Engineer: The target is a ComF family protein from Kerstersia gyiorum: MPCAACLADLRQGQQRLPPLALAGLASICEAFAYTPPGDVLVWQYKVELRLRHARLLANLMADAWLAQAGSAPRRVLVPVPSSRRSLQRRGFNPARELSRHLARRLGAEEQPAWLRRTETEHKQAALGRQARRAILDGVFHCPQRIGGNAVLLVDDVVTTGSTASAAALALKAAGASSVALLAAARVPPPDWATDT

The starting nanobody is: QVQLVESGGGLVQPGGSLRLSCAASGSLGFVLRVGWYRQAPGEQRESVASMFSFGTIEYADSVKGRFTISRDNAKNTVALQMNSLKPEDTAVYYCHADLLYDSDLDDYWGQGTQVTVSS

Predicted structure:
């Protein structure tokens, strides 16, 4: 477990994040901001492939979700699938590992098969939110009807949120009554950049 | 589409200096790591200098104290100041960036710029 000072720093960074609203998502919850010390935690998990961090991150995510959601009805957990290129580089889906730990921690059902990702060979451009959303159109689908279930979409990091929005719209098209996003970290927009 | 374009390479005498610059076309996503690699003929491409999103800077042992990586946010560029150049530094130098697009991690390479250290 992080020390009390580290937890306070994580909480303080999260409190500075601006609101984010995206099509298809009823709410967005993150455990912390991608700022010190959270940036190191995410980097160690995602880039240095320290899979043992998955339980720590999932516990922080569960705490944040329970604080936000209160006694709301339970949601089915669905991890965001990695792209083929990301899987080839890392060898695992970081969101799926978090989702496994979250399901145990929250006593929730996990349905990773509800969300499929179409393979693509072109690199995604570093474009604004609207252009990136257009590129992601049709990338995700749910291969079955999901009967009005409320979904908690699980991801490790959110920058623009376009990926989660595309995933959420696919789940809603399959019948999800509501989709919320739970991420380990959210990257604050840079103060000097106009790209969002 | 993101393109990385290097400039500042050239021919220099031993002991001289060069400054490489890497400019990105368009707006980058969130940059996890940006830096420089080099490759001499017949050798593997090696990391020279890296700047990470969390503020850490790393250098190859062979260039420590001689090379400095820096970022100019106003120009959206990353630079490599190379001092006390040696013939062993002769290589094609590549700009490289690891970018984060939500959960997706992707990378981009520049085309490379030749640095030649010769008398």
């Amino acid at each position: 477990m992080p020390c009390a000072a580290c937890l306070a720093d994580l909480r303080q960074g999260q409190q500075r994040l601006p609101p984010l609203a995206l099509a298809g998502l009823a709410s967005i919850c993150e455990a912390f901001a991608y700022t010190p010390p959270g940036d190191v935690l995410v980097w160690q998990y995602k880039v240095e492939l320290r899979l043992r961090h998955a339980r720590l991150l999932a516990n922080l995510m569960a705490d944040a979700w329970l604080a936000q959601a209160g006694s709301a009805p339970r949601r089915v957990l669905v991890p965001v699938p990695s792209s083929r290129r990301s899987l080839q580089r890392r060898g695992f889906n970081p969101a799926r590992e978090l989702s496994r730990h979250l399901a145990r921690r929250l006593g929730a059902e996990e349905q990773p098969a509800w969300l499929r990702r179409t393979e693509t060979e072109h690199k995604q451009a570093a474009l604004g939110r609207q252009a990136r959303r257009a590129i992601l159109d049709g990338v995700f689908h749910c291969p079955q009807r999901i009967g009005g279930n409320a979904v908690l979409l699980v991801d490790d990091v959110v920058t623009t949120g376009s990926t989660a929005s595309a995933a959420a719209l696919a789940l809603k098209a399959a019948g999800a009554s509501s989709v919320a996003l739970l991420a380990a970290a959210r990257v604050p927009p840079p103060d000097w950049a106009t790209d969002t | 589409q993101v393109q990385l374009v290097e400039s500042g390479g050239g021919l220099v005498q031993p002991g001289g200096s060069l400054r490489l610059s890497c400019a990105a076309s368009g707006s980058l996503g969130f940059v996890l790591r940006v830096g420089w690699y080099r490759q001499a003929p017949g050798e593997q491409r090696e990391s020279v200098a890296s700047m990470f999103s969390f503020g850490t800077i790393e250098y190859a042992d062979s260039v420590k104290g001689r090379f400095t990586i820096s970022r100019d946010n106003a120009k959206n560029t990353v630079a490599l100041q190379m001092n006390s150049l040696k013939p062993e530094d002769t290589a094609v130098y590549y700009c490289h960036a690891d970018l984060l697009y939500d959960s997706d991690l992707d990378d981009y390479w520049g085309q490379g710029t030749q640095v030649t250290v010769s008398s």

Where does it sit?

Analyst: Its CDR loops meet target helices bearing Asp39, Trp43, Lys46 and Arg89, and loops bearing Tyr34, Arg117 and Thr159. Numbering is sequential along each chain, not an antibody scheme. All structures and binding effects here are computed, and none has been tested experimentally.

Engineer: What do Asp104→Glu and Asp106→Thr do in CDR3? Asp104 forms salt bridges with target Arg117 and Arg132, and Asp106 rests against target Lys123.

Analyst: Predicted stability is about the same, so the parent sequence stays. Glu104 keeps the Arg117 bridge and trades Arg132 for hydrogen bonds to target Ser83 and Ser86, perhaps an even exchange. Thr106 makes little contact.

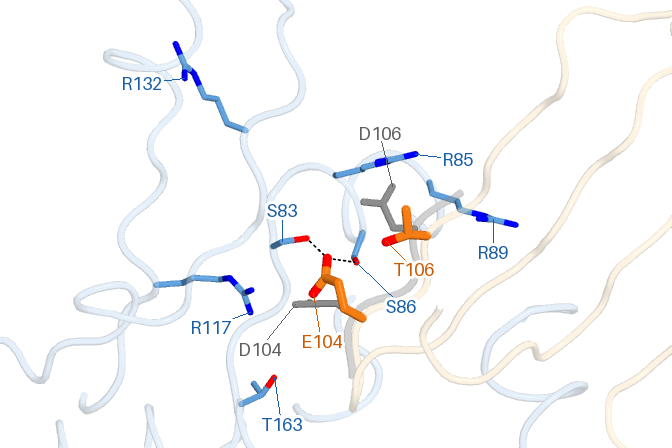
Asp104→Glu and Asp106→Thr near target Ser83, Arg117 and Arg132, with old side chains gray, new ones orange and target residues blue. Only one of the repeated predictions is pictured each time, with dashes for its possible hydrogen bonds; only those that persist from model to model count as bonds in the text.

Engineer: And Phe54→Gly in CDR2? The ring lies against target Asp39, Val40 and Trp43.

Analyst: This is predicted to stabilize the complex greatly, and becomes the parent sequence. Gly54 only grazes target Tyr34, Thr35, Pro36 and Asp39, but the pose shifts and CDR1 gains contacts with target Leu127, Thr159 and Trp192. The ring probably obstructed a better fit.

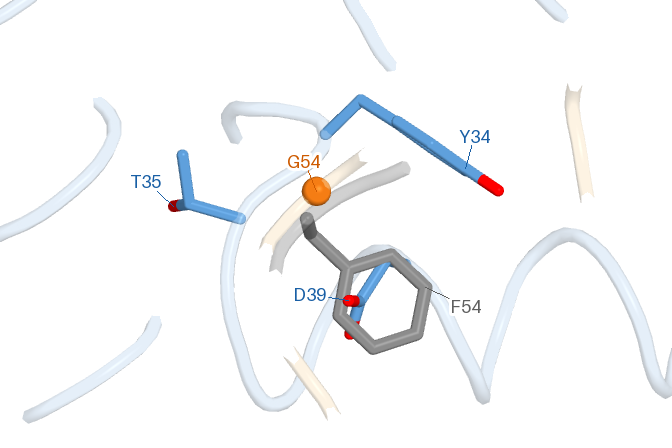
Phe54→Gly near target Tyr34, Thr35 and Asp39, with the old binder overlaid on the new pose.

Engineer: Arg33 in CDR1 leans on target Trp43. What about Arg33→Tyr?

Analyst: It is predicted to destabilize the complex, and is dropped. Tyr33 still meets Trp43, but the pose moves and CDR1 loses contacts with target Leu127 and Trp192. Arginine's cation may suit the indole ring better.

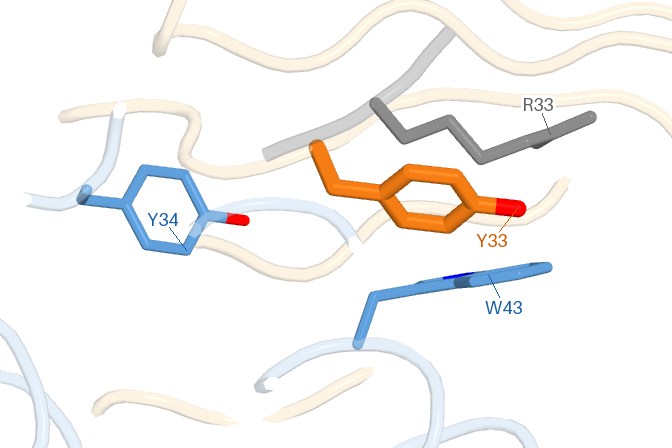
Arg33→Tyr beside target Tyr34 and Trp43.

Engineer: How about Asp104→Glu alone? Asp104 now hydrogen-bonds to target Ser83.

Analyst: The prediction hardly moves, and Asp104 stays. The longer glutamate keeps that bond and adds a salt bridge to target Arg117, which apparently brings no net gain.

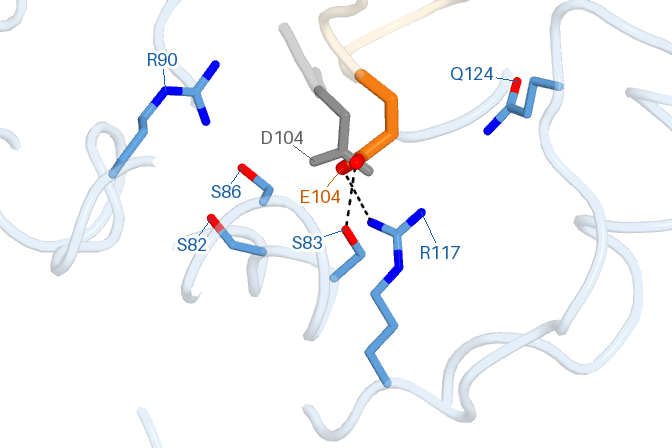
Asp104→Glu near target Ser83 and Arg117.

Engineer: Next is Phe30→Tyr in CDR1 with Asp98→Gly in CDR3. Phe30 touches target Tyr34, Thr159 and Val187, while Asp98 hydrogen-bonds to target Trp43.

Analyst: The pair is predicted to destabilize the complex and is not kept. Tyr30 leaves Tyr34 for the target's Pro188 to Pro190 stretch, and Gly98 loses the hydrogen bond. Either could be responsible.

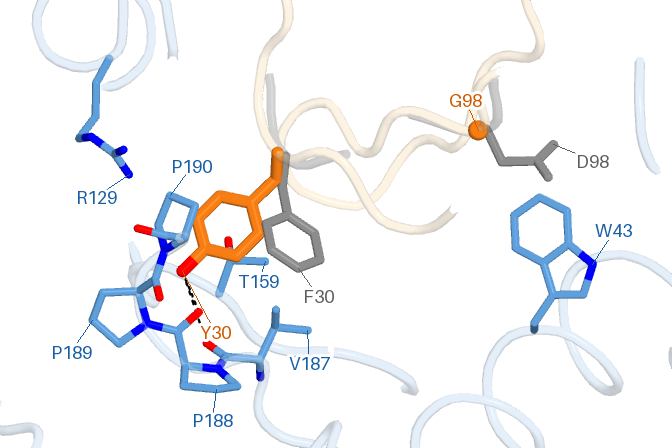
Phe30→Tyr and Asp98→Gly near target Trp43, Thr159, Val187 and Pro188 to Pro190.

Engineer: What if Arg33→Ile replaces the arginine lying against target Trp43?

Analyst: A large destabilization is predicted, so Arg33 remains. Ile33 also touches Trp43, yet the binder's backbone bond from Gly55 to target Asp39 disappears, as does Phe30's contact with target Tyr34. As with tyrosine, hydrophobic contact seems a poor replacement for a long, charged side chain.

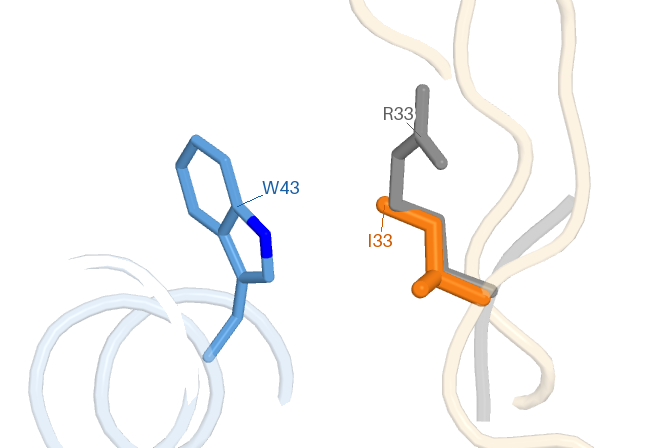
Arg33→Ile beside target Trp43.

Engineer: Ser103 in CDR3 only brushes target Lys46 and Thr163. What does Ser103→Met do?

Analyst: It leaves predicted stability essentially unchanged and is set aside. Met103 reaches target Ile135, Leu136 and Val139, but the binder's Asp102 loses its side-chain bond to Thr163, possibly offsetting the hydrophobic gain.

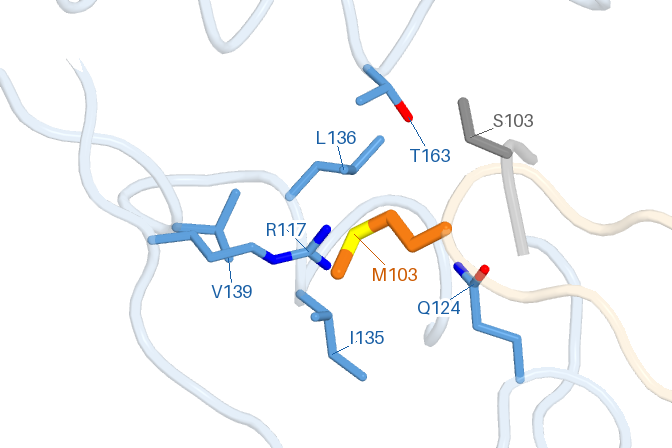
Ser103→Met near target Ile135, Leu136 and Val139, with the old binder overlaid on the new pose.

Engineer: And Asp102→Ser with Leu105→Val, both in CDR3? Asp102 hydrogen-bonds to target Thr163, and Leu105 skims target Lys46 and Arg90.

Analyst: Together they are predicted to stabilize the complex, and both enter the parent sequence. Ser102 makes a backbone bond to target Arg117. Val105 nestles against target Lys46 and Val47, with backbone bonds to Arg89 and Arg90. Smaller side chains may let the loop settle closer, though their contributions cannot be separated.

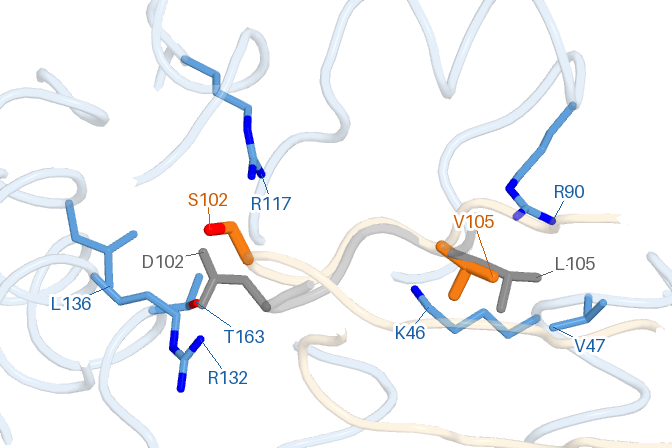
Leu105→Val and Asp102→Ser near target Lys46, Val47, Arg90 and Arg117.

Engineer: What about Phe30→Leu, at the ring touching target Tyr34, Thr159 and Val187?

Analyst: Phe30 stays, because leucine is predicted to destabilize the complex. Leu30 keeps Thr159 and Val187 but misses Tyr34, as tyrosine did. Phenylalanine seems best shaped to span this patch.

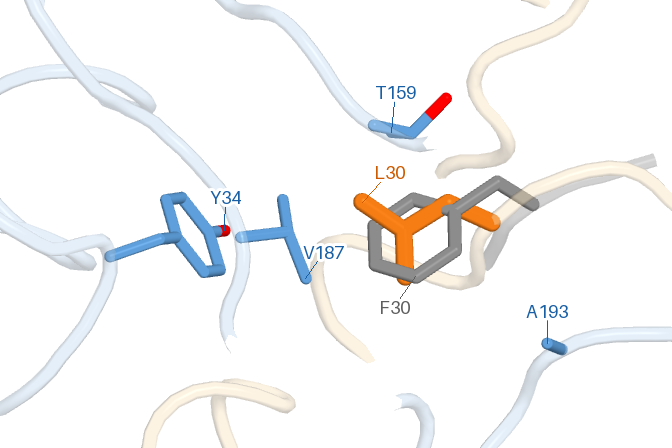
Phe30→Leu near target Tyr34, Thr159 and Val187.

Engineer: The next trial pairs Leu28→Ile and Leu32→Met in CDR1. Leu28 has no lasting target contact. Leu32 touches target Tyr34 and Trp43, with a backbone bond to Tyr34.

Analyst: These are predicted to stabilize the complex, and both carry forward. Flexible Met32 keeps those contacts and extends to target Lys46. Ile28 grazes target Ala125, whose backbone gains a hydrogen bond from binder Ser27. Either substitution could supply the benefit.

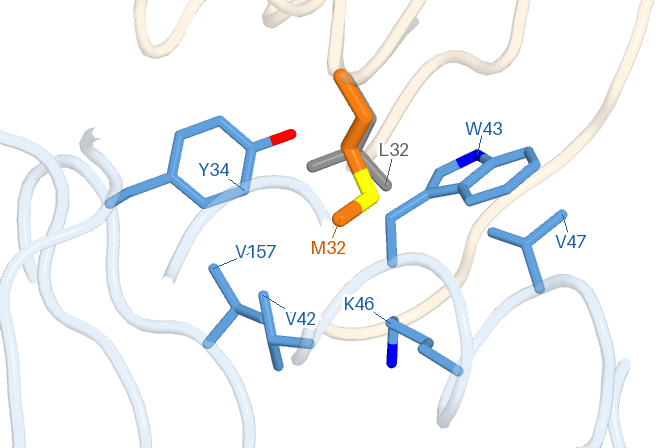
Leu32→Met near target Tyr34, Trp43 and Lys46.

Engineer: And Gly29→Tyr in CDR1 with Ser53→Thr in CDR2? Gly29 makes no consistent contact, and Ser53 rests on target Trp192.

Analyst: They are predicted to destabilize the complex sharply, and both are dropped. Tyr29 reaches target Pro190 and Trp192, but Thr53 leaves Trp192, and binder Ser27 and Phe30 lose contacts. Added bulk at either position may displace CDR1.

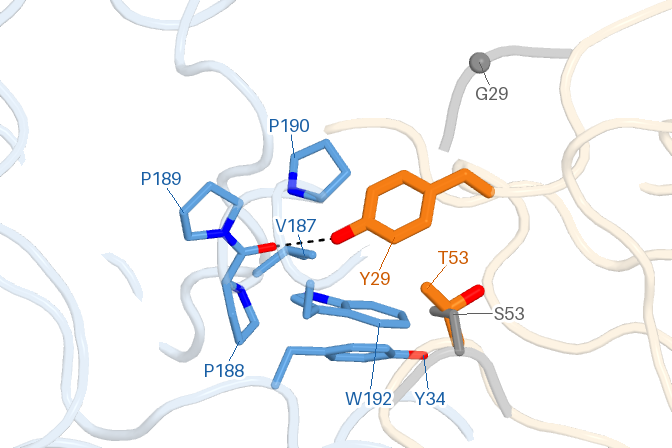
Gly29→Tyr and Ser53→Thr near target Tyr34, Pro190 and Trp192, with the old binder overlaid on the new pose.

Engineer: What of Phe52→Arg with Gly54→Asp in CDR2? Phe52 covers target Asp39, Val40 and Trp43, and Gly54 sits lightly against Tyr34, Thr35, Pro36 and Asp39.

Analyst: The predicted destabilization is large, and the parent sequence stands. No reliable pose emerges, so contacts cannot explain it. Losing the ring or placing a carboxylate near target Asp39 could each be costly.

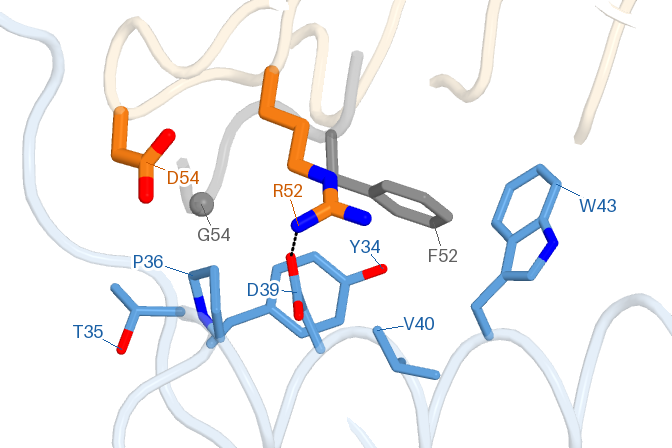
Phe52→Arg and Gly54→Asp near target Asp39, Val40 and Trp43.

Engineer: Then comes Gly29→Asn with Gly55→Asp. Gly29 has no regular partner, while Gly55 in CDR2 makes a backbone bond to target Asp39.

Analyst: This pair is predicted to destabilize the complex substantially and is discarded. Asn29 hardly reaches target Arg132, Asp55 loses the bond, and binder Met32 loses its backbone bond to target Tyr34. Repulsion from Asp39 is plausible, as is lost glycine flexibility in either loop.

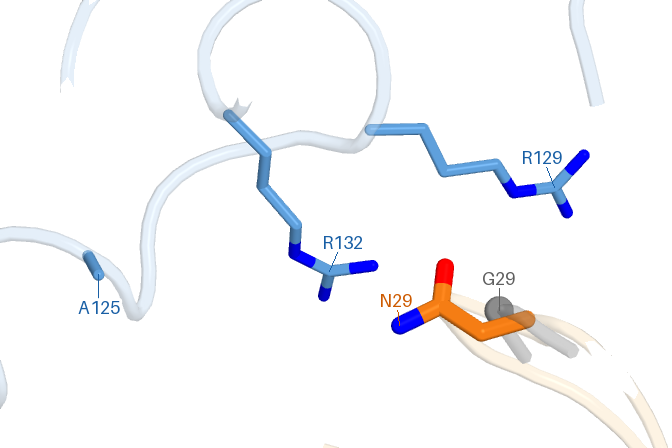
Gly29→Asn near target Ala125, Arg129 and Arg132.

Engineer: How do Tyr101→Lys and Asp104→Asn fare in CDR3? Tyr101 lies along target Lys123, Gln124 and Ala125, and Asp104 bonds to target Ser83.

Analyst: Stability is predicted to stay level, and neither is adopted. Lys101 finds no steady partner, while Asn104 bonds to Ser83's backbone and touches target Ser86. The ring and the negative charge may both be dispensable, unless the effects cancel.

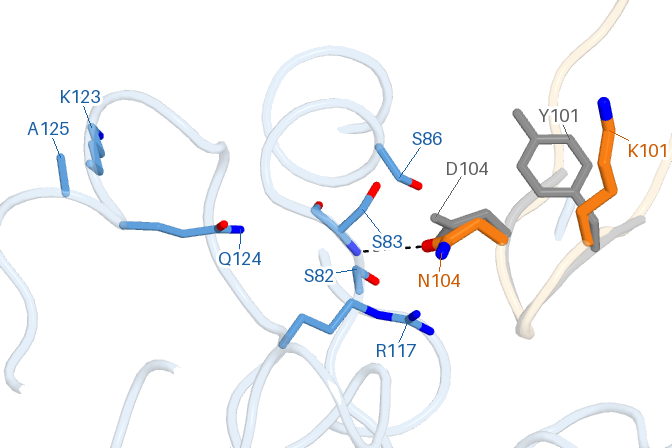
Asp104→Asn and Tyr101→Lys near target Ser83, Ser86 and Lys123 to Ala125.

Engineer: What about Asp98→Gly by itself, at the residue hydrogen-bonded to target Trp43?

Analyst: It is predicted to destabilize the complex severely, so Asp98 is retained. Gly98 scarcely meets Trp43, the pose shifts, and binder Ser27 and Phe30 lose contacts. The carboxylate probably anchors CDR3, which could also explain part of the earlier paired loss.

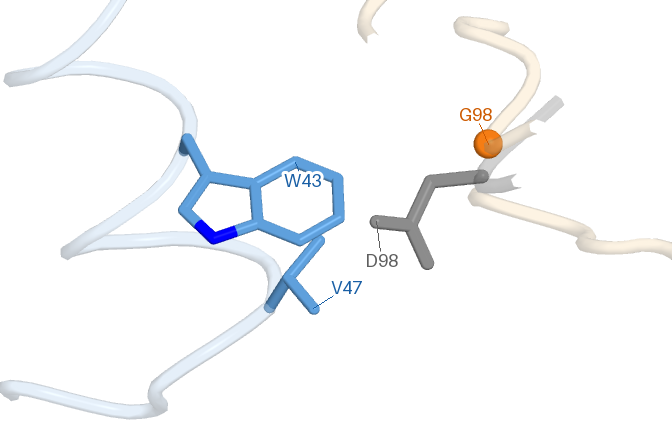
Asp98→Gly near target Trp43 and Val47.

Engineer: And Gly54→Ala, where glycine just brushes the target's Tyr34 to Pro36 stretch and Asp39?

Analyst: The substitution is predicted to destabilize the complex strongly, and Gly54 stays. Ala54 presses against target Thr35, Pro36 and Asp39, while binder Met32 loses its bond to Tyr34 and Phe52 loses Asp39. Even a methyl seems too much, consistent with the gain from removing phenylalanine here.

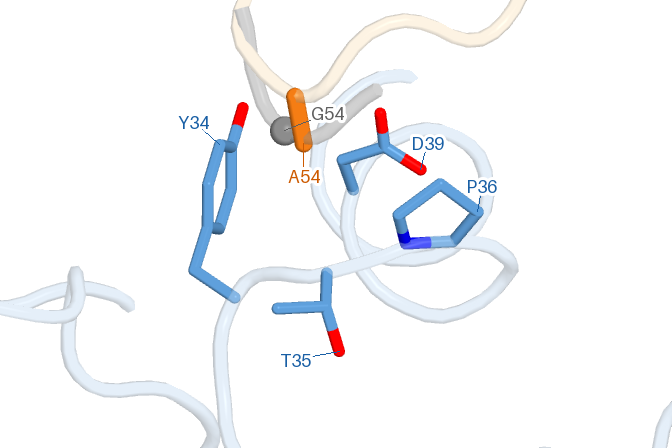
Gly54→Ala near target Tyr34, Thr35, Pro36 and Asp39.

Engineer: What does Phe52→Val do to the contact with target Asp39, Val40 and Trp43?

Analyst: A large destabilization of the complex is predicted, and Phe52 is kept. Val52 touches the same residues plus target Tyr34, so the contacts alone don't explain it. A broad aromatic face may cover this surface better.

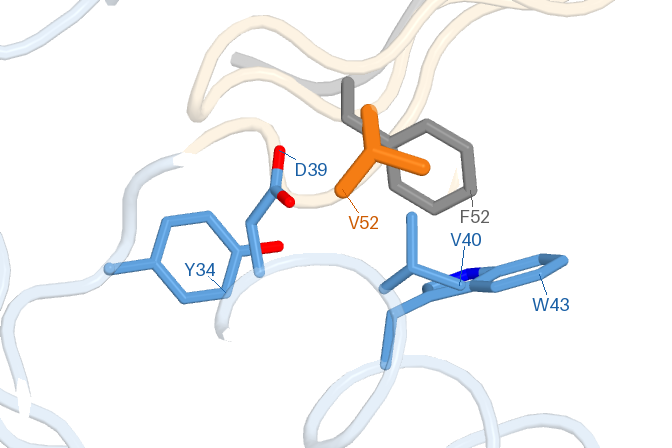
Phe52→Val near target Tyr34, Asp39, Val40 and Trp43.

Engineer: Which design comes out best overall?

Analyst: The one carrying Leu28→Ile, Leu32→Met, Phe54→Gly, Asp102→Ser and Leu105→Val. It is predicted to form a far more stable complex than the start, with a confidently modeled interface: QVQLVESGGGLVQPGGSLRLSCAASGSIGFVMRVGWYRQAPGEQRESVASMFSGGTIEYADSVKGRFTISRDNAKNTVALQMNSLKPEDTAVYYCHADLLYSSDVDDYWGQGTQVTVSS

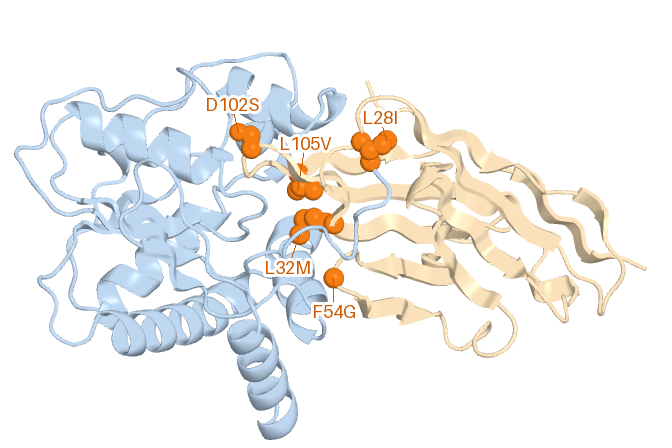
The whole final complex, with the target pale blue, the binder pale orange and side chains that differ from the start as orange spheres.

Engineer: So what does this target want from a binder?

Analyst: The predictions favor surrounding target Trp43 with the binder's aromatic Phe52, cationic Arg33 and hydrogen-bonding Asp98. They favor Phe30 across target Tyr34, Thr159 and Val187, and glycine at binder position 54, where the target seems to leave no room for a side chain.

With support only from paired substitutions, they also favor Ile28 with Met32, and compact Ser102 with Val105, placing Met32 and Val105 against target Lys46. Binder positions 101, 103, 104 and 106 appear more tolerant.

They disfavor trimming binder Phe30, Phe52 or Asp98, and making position 33 hydrophobic. More tentatively, they disfavor replacing Gly29 or Gly55, or putting acidic residues in CDR2 beside target Asp39. Extra contacts offer little when they disturb the way CDR1 and CDR2 sit together on the target.